Researcher: The target is a low molecular weight protein-tyrosine-phosphatase from Bacillaceae.

Target sequence: MKKVLFVSSGGICRAPIAEAVLNEICKNEGINVDVDSAATSDWHIGDFPHEDTVELLAKKKIALKEKESRKVEAEDLEDFDYILAMDAETLGELHRLAGMREAGMMARLLDFAEDLKEDDIPDPYITGEFDKAFDLITVGCEHFIRKMKKNRLLR

Starting binder: GMEEYFEELFRLLERHGVDGERVREILEKHSRAFRRTRDRRELQREHDRLLRDMNELLAEEGFADDEELLEEVAHIIMRLYPELKEELAQ

Computed backbone of the complex, before any changes:
């Protein structure tokens, strides 16, 4: 079973949305994956998903595990098969954490959605635009799954 | 404390021409709510709502596309949070 880790700076908005969305896609398609989320910064460690994240996913009828945000650890980079950052800054932090260590595939989620103009998912904590983040995340997750199935990397 | 960050936020928004009465109303509402919080989850919810209310105000006042202002507001509110968490732990 493949393991996927979504990582964002704060870990309470984008990464939990991505975790919930990928779980929903995989449930609907009968794909077994182990999905988690984590943060690169300390600001929200121990916090639960942002209230607007909870409200958005409830409106979309997508299940969300209400769990505490955790800091990404170097061990995560070895344990997860895919480590998907919400933006370039977070990806850079993951590369610095990894150093010369053997790690899973690290990329931005939207790297899989080459037809989009956006390379990064804006932080709705700053922008207030949770629906926009959700839409971009959904497209990214759909492309990720399609690419992994095409390459026979998921079962 | 909290008062320092609220004053910083008020001055920032006043300089940009945001309605000071509306800003004060939001800050007073949240000041009272923060003093009543009893645990970490209540504190987080109230902190999240402060940010939501400020983003809504900024959008209503025509600043939804002012990325620099949105970032400055979010950063002030973000810096407030560790201090509120520390006070709650005491």

Modeller: The structures, and whether an edit strengthens, weakens or maintains binding, are computed rather than measured.

Researcher: The first trial is L70->D in the binder. What happens?

Modeller: L70, on helix 4, only grazes target I126. Predicted binding is greatly reduced, and no reliable bound arrangement emerges. So slight a contact hardly explains this, though a charge in place of leucine may disturb the binder's own packing. The starting binder remains the parent sequence.

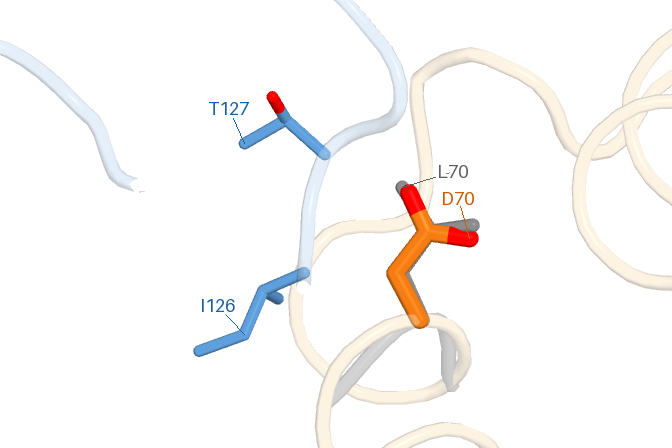
L70->D is overlaid on the parent sequence's pose near target I126 and T127, with the old side chain gray, the new one orange and target residues blue. Only one of the repeated predictions is pictured each time, with dashes for its possible hydrogen bonds; the discussion ignores those that don't recur across predictions.

Researcher: What about R41->L?

Modeller: Binder R41, on helix 3, rests against target F48 and forms a salt bridge with target E66. The edit sharply reduces predicted binding and is dropped. The binder cannot be placed with confidence, plausibly because leucine offers nonpolar surface but no charge to pair with E66.

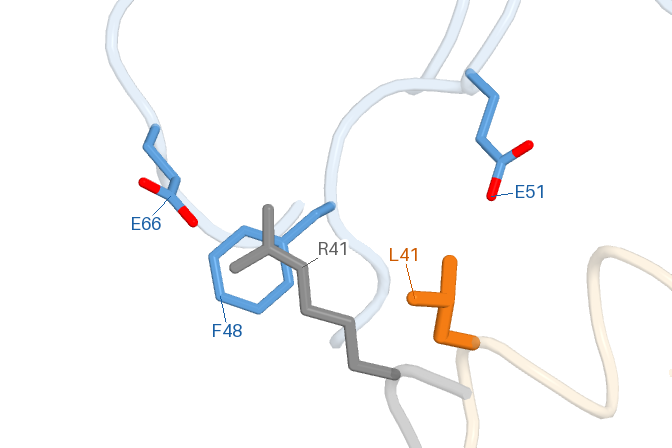
R41->L is shown with target F48, E51 and E66.

Researcher: And R40->K/A74->E?

Modeller: On helix 3, binder R40 hydrogen-bonds to the backbone of target I45 and pairs with target D47. On helix 4, binder A74 touches target I126. Predicted binding is much reduced, with no dependable complex, so neither edit stays. Lysine may not reproduce arginine's hydrogen bonds, or glutamate may sit poorly against isoleucine; the trial cannot separate these.

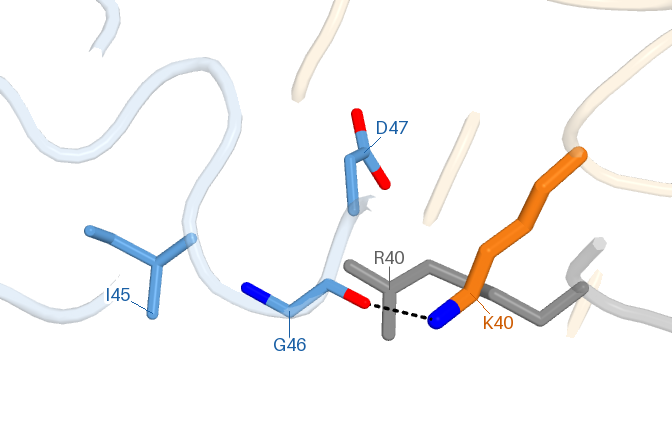
R40->K is shown with target I45, G46 and D47.

Researcher: How does D48->S fare?

Modeller: Binder D48, on helix 3, lies against target H50 and hydrogen-bonds to the backbone of target E51. Predicted binding is essentially unchanged. Serine hydrogen-bonds to H50 and touches both it and target Y125, while binder R45 gains a salt bridge to E51. These contacts may offset the lost bond. The parent sequence keeps D48.

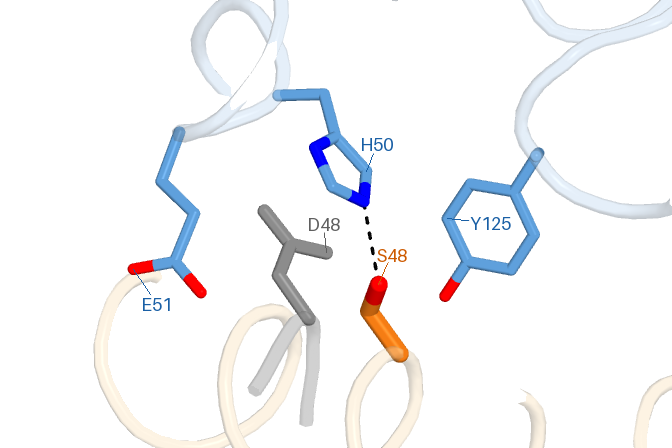
D48->S is shown with target H50, E51 and Y125.

Researcher: What comes of R40->L/R45->H?

Modeller: Binder R40 engages target I45 and D47, while R45, also on helix 3, just brushes target E51. Together the edits greatly reduce predicted binding and are set aside. The binder's placement becomes uncertain. Removing positive charges beside acidic target residues is a likely cause, but neither edit can be singled out.

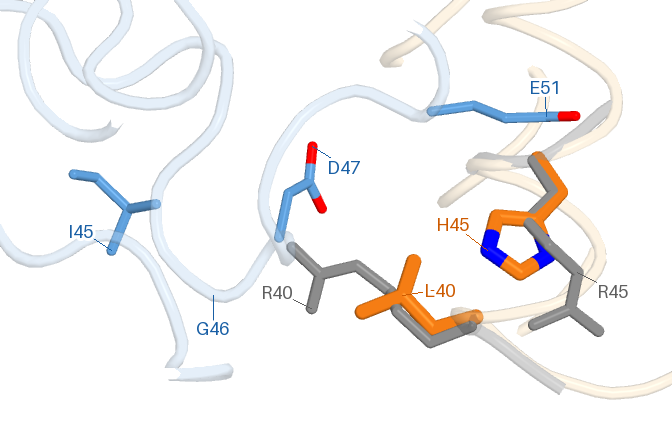
R40->L/R45->H is shown with target I45, G46, D47 and E51.

Researcher: What does R52->Y do?

Modeller: From helix 3, binder R52 forms salt bridges with the target's E51, D52 and E55. Predicted binding is strongly reduced, so arginine stays. No convincing complex forms, presumably because a neutral ring cannot complement this acidic cluster.

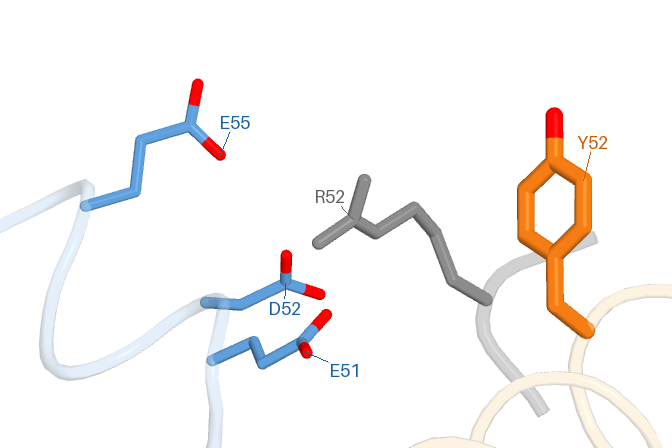
R52->Y is shown with target E51, D52 and E55.

Researcher: And R41->Y?

Modeller: Binder R41 contacts target F48 and E66. Here too, predicted binding is greatly reduced and the edit is dropped. The bound geometry is unresolved. Tyrosine could in principle stack with F48, but that apparently cannot replace the charge pair.

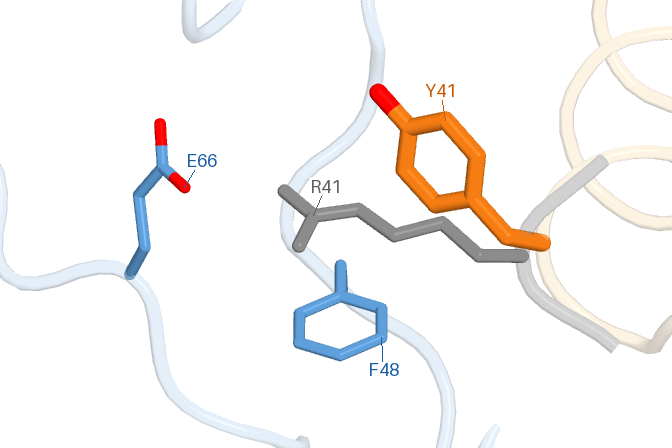
R41->Y is shown with target F48 and E66.

Researcher: What about N55->Q?

Modeller: Binder N55, on helix 3, skims the target's Y125, I126, T127 and G128. Predicted binding is greatly improved, and this variant becomes the parent sequence. Glutamine hydrogen-bonds to the backbone of Y125 and I126, probably because its extra methylene brings the amide within reach. Binder A74 also gains contact with Y125, although binder R40 loses its bonds to target I45 and D47.

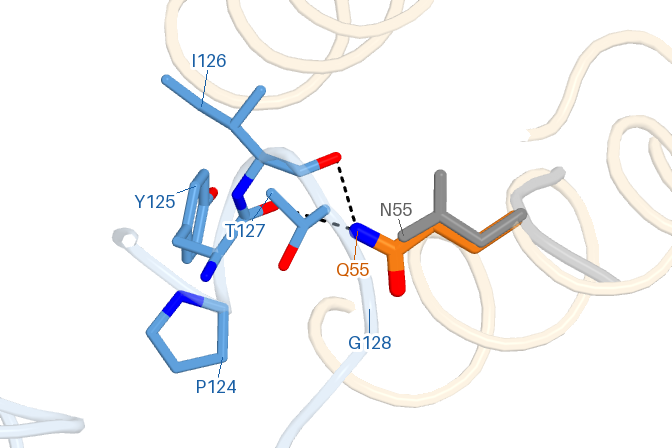
N55->Q is shown with target P124 through G128.

Researcher: How does Q44->S fare?

Modeller: Binder Q44, on helix 3, lies across target D47 and F48 and hydrogen-bonds to the F48 backbone. The result is a large reduction in predicted binding, so Q44 is retained. There is no trustworthy placement; serine is probably too short to cover this loop or reach its backbone.

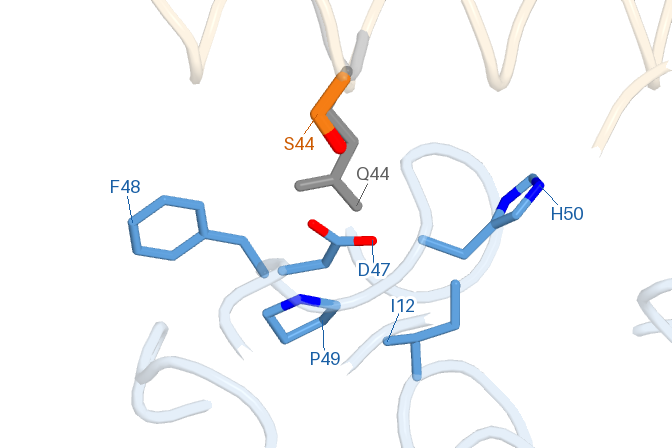
Q44->S is overlaid on the parent sequence's pose near target I12, D47, F48, P49 and H50.

Researcher: What happens with Q55->R?

Modeller: Binder Q55 bonds to the backbone of target Y125 and I126. Predicted binding is sharply reduced, and glutamine stays. Arginine keeps the Y125 bond and touches target G128 but misses the I126 bond. Binder D48 loses its hold on target E51, while binder R40 regains its bonds. With asparagine apparently too short, arginine may be too long or bulky.

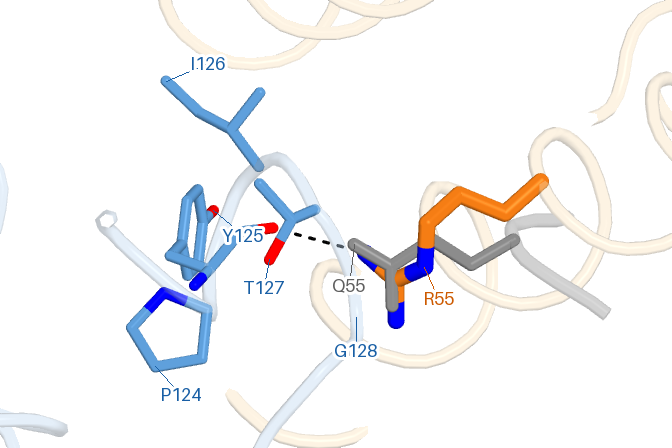
Q55->R is shown with target P124 through G128.

Researcher: And R41->M?

Modeller: Binder R41 still meets target F48 and E66. Methionine leaves predicted binding much reduced, without a well-defined complex, and is not kept. Leucine, tyrosine and methionine differ in shape but are all neutral, which suggests that the positive charge matters here.

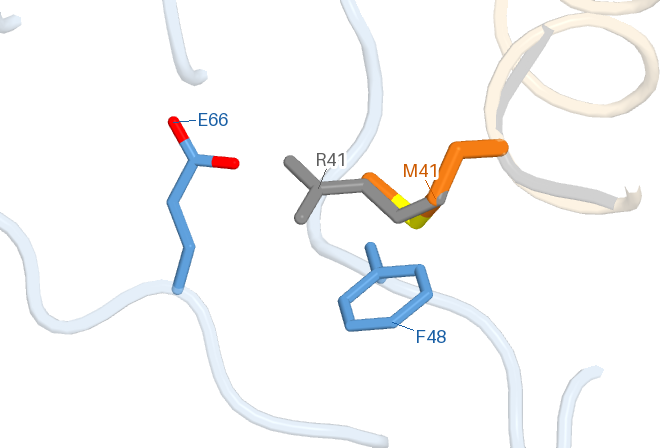
R41->M is overlaid on the parent sequence's pose near target F48 and E66.

Researcher: What comes of R49->H/L51->A?

Modeller: Both are on binder helix 3, where R49 forms a salt bridge with target E51 and L51 leans on target Y125. Predicted binding is greatly reduced, so the parent sequence stands. Histidine touches and hydrogen-bonds to E51, alanine scarcely reaches Y125, and binder R52 loses its bridge to target E55. Weaker charge pairing, lost nonpolar contact or both could be responsible.

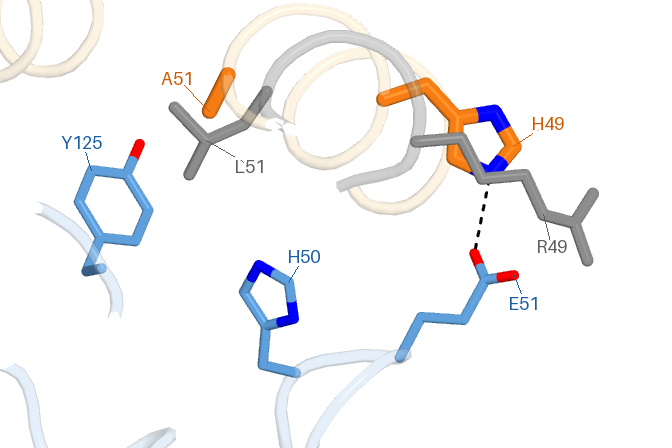
R49->H/L51->A is shown with target H50, E51 and Y125.

Researcher: What about D48->N/R49->N?

Modeller: Binder D48 touches target H50 and E51 and bonds to the E51 backbone, while binder R49 pairs with the E51 side chain. This combination strongly reduces predicted binding and is discarded. N48 still touches H50 and hydrogen-bonds to E51, but N49 makes no lasting contact, and binder R52 again lets go of target E55. The lost salt bridges may explain it, though neither edit is isolated.

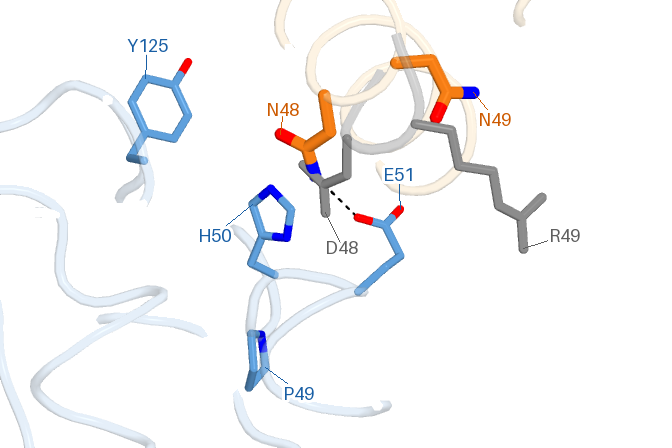
D48->N/R49->N is shown with target P49, H50, E51 and Y125.

Researcher: What does E67->Y do?

Modeller: Binder E67, on helix 4, has no stable contact with the target. Predicted binding is improved, and Y67 joins Q55 in the parent sequence. The ring settles against target I126 and T127, likely burying more surface. Binder H47 also gains packing and a hydrogen bond with target Y125, and binder R40 recovers its bridge to target D47.

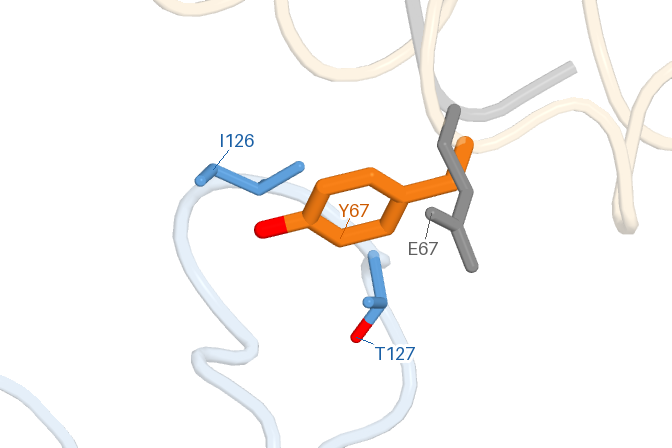
E67->Y is shown with target I126 and T127.

Researcher: And M78->P/P82->Q?

Modeller: On binder helix 4, M78 touches target W43 and Y125, and P82 touches W43. The pair improves predicted binding, and both edits are carried forward. The new residues keep the same partners, binder R79 regains contact with W43, and binder R40 bonds again to the backbone of target I45. Proline often bends a helix, so moving it may adjust the fit, but the contacts give no clear explanation and neither edit can take the credit alone.

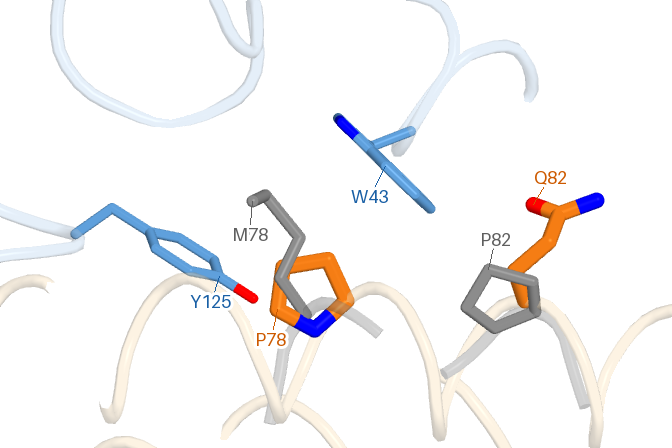
M78->P/P82->Q is shown with target W43 and Y125.

Researcher: How does L51->A fare by itself?

Modeller: Binder L51 sits against target Y125. Predicted binding is greatly reduced, so leucine remains. Alanine makes no persistent target contact, and binder L70 loses its packing against target I126. This edit is therefore harmful even without R49->H, probably because it leaves a gap beside the tyrosine ring.

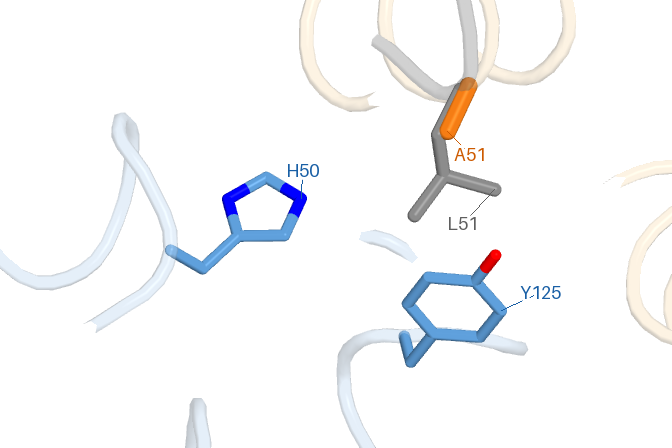
L51->A is shown with target H50 and Y125.

Researcher: What about L51->K?

Modeller: It replaces the same leucine beside target Y125. Predicted binding is sharply reduced, and the edit is dropped. Yet lysine touches Y125 and hydrogen-bonds to its backbone, so the contacts do not explain the result. One possibility is the cost of partly burying a charge.

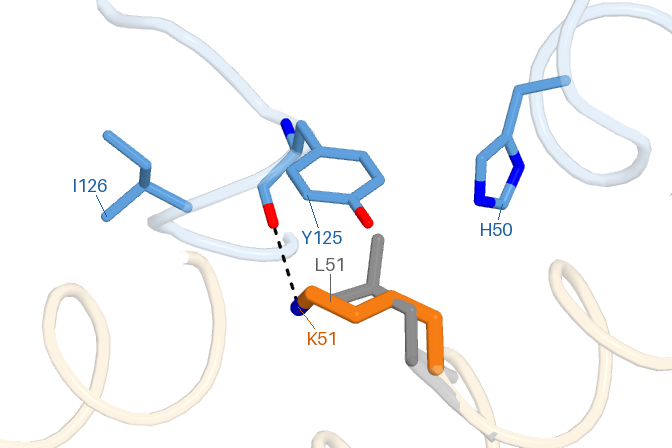
L51->K is shown with target H50, Y125 and I126.

Researcher: Which design is best overall?

Modeller: The one carrying N55->Q/E67->Y/M78->P/P82->Q. Its predicted binding is greatly improved over the start, and its interface is modelled with confidence.

Final sequence: GMEEYFEELFRLLERHGVDGERVREILEKHSRAFRRTRDRRELQREHDRLLRDMQELLAEEGFADDYELLEEVAHIIPRLYQELKEELAQ

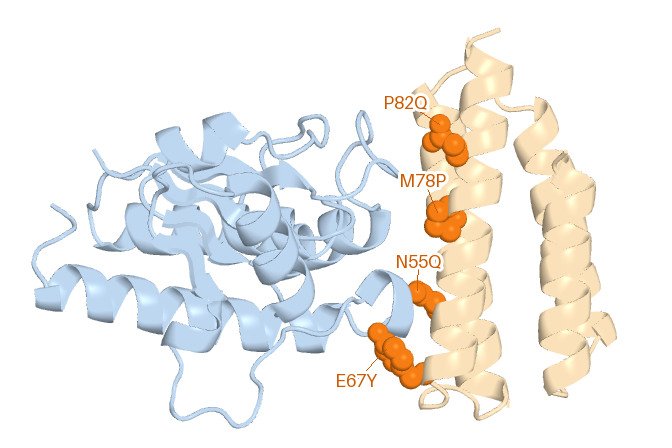
The whole final complex shows the target in pale blue and the binder in pale orange, with side chains that differ from the start as orange spheres.

Researcher: What does this target want from a binder?

Modeller: Along the target's acidic stretch, the predictions favor arginines on binder helix 3: R41 for target F48 and E66, and R52 for target E51, D52 and E55. Binder R40 and R49 also pair with acids, but are only edited in combination, so their importance is less certain. Glutamine is favored at binder positions 44 and 55, where its length seems suited to reaching the target backbone. Binder position 48 accepts aspartate or serine.

Around target Y125, I126 and T127, the predictions favor nonpolar packing, with leucine at binder position 51 and tyrosine at 67. Beside target W43, they favor binder P78 and Q82 as a pair.

They argue against neutral replacements for binder R41 or R52, shortening Q44, asparagine or arginine at 55, shrinking or charging L51, and aspartate at 70.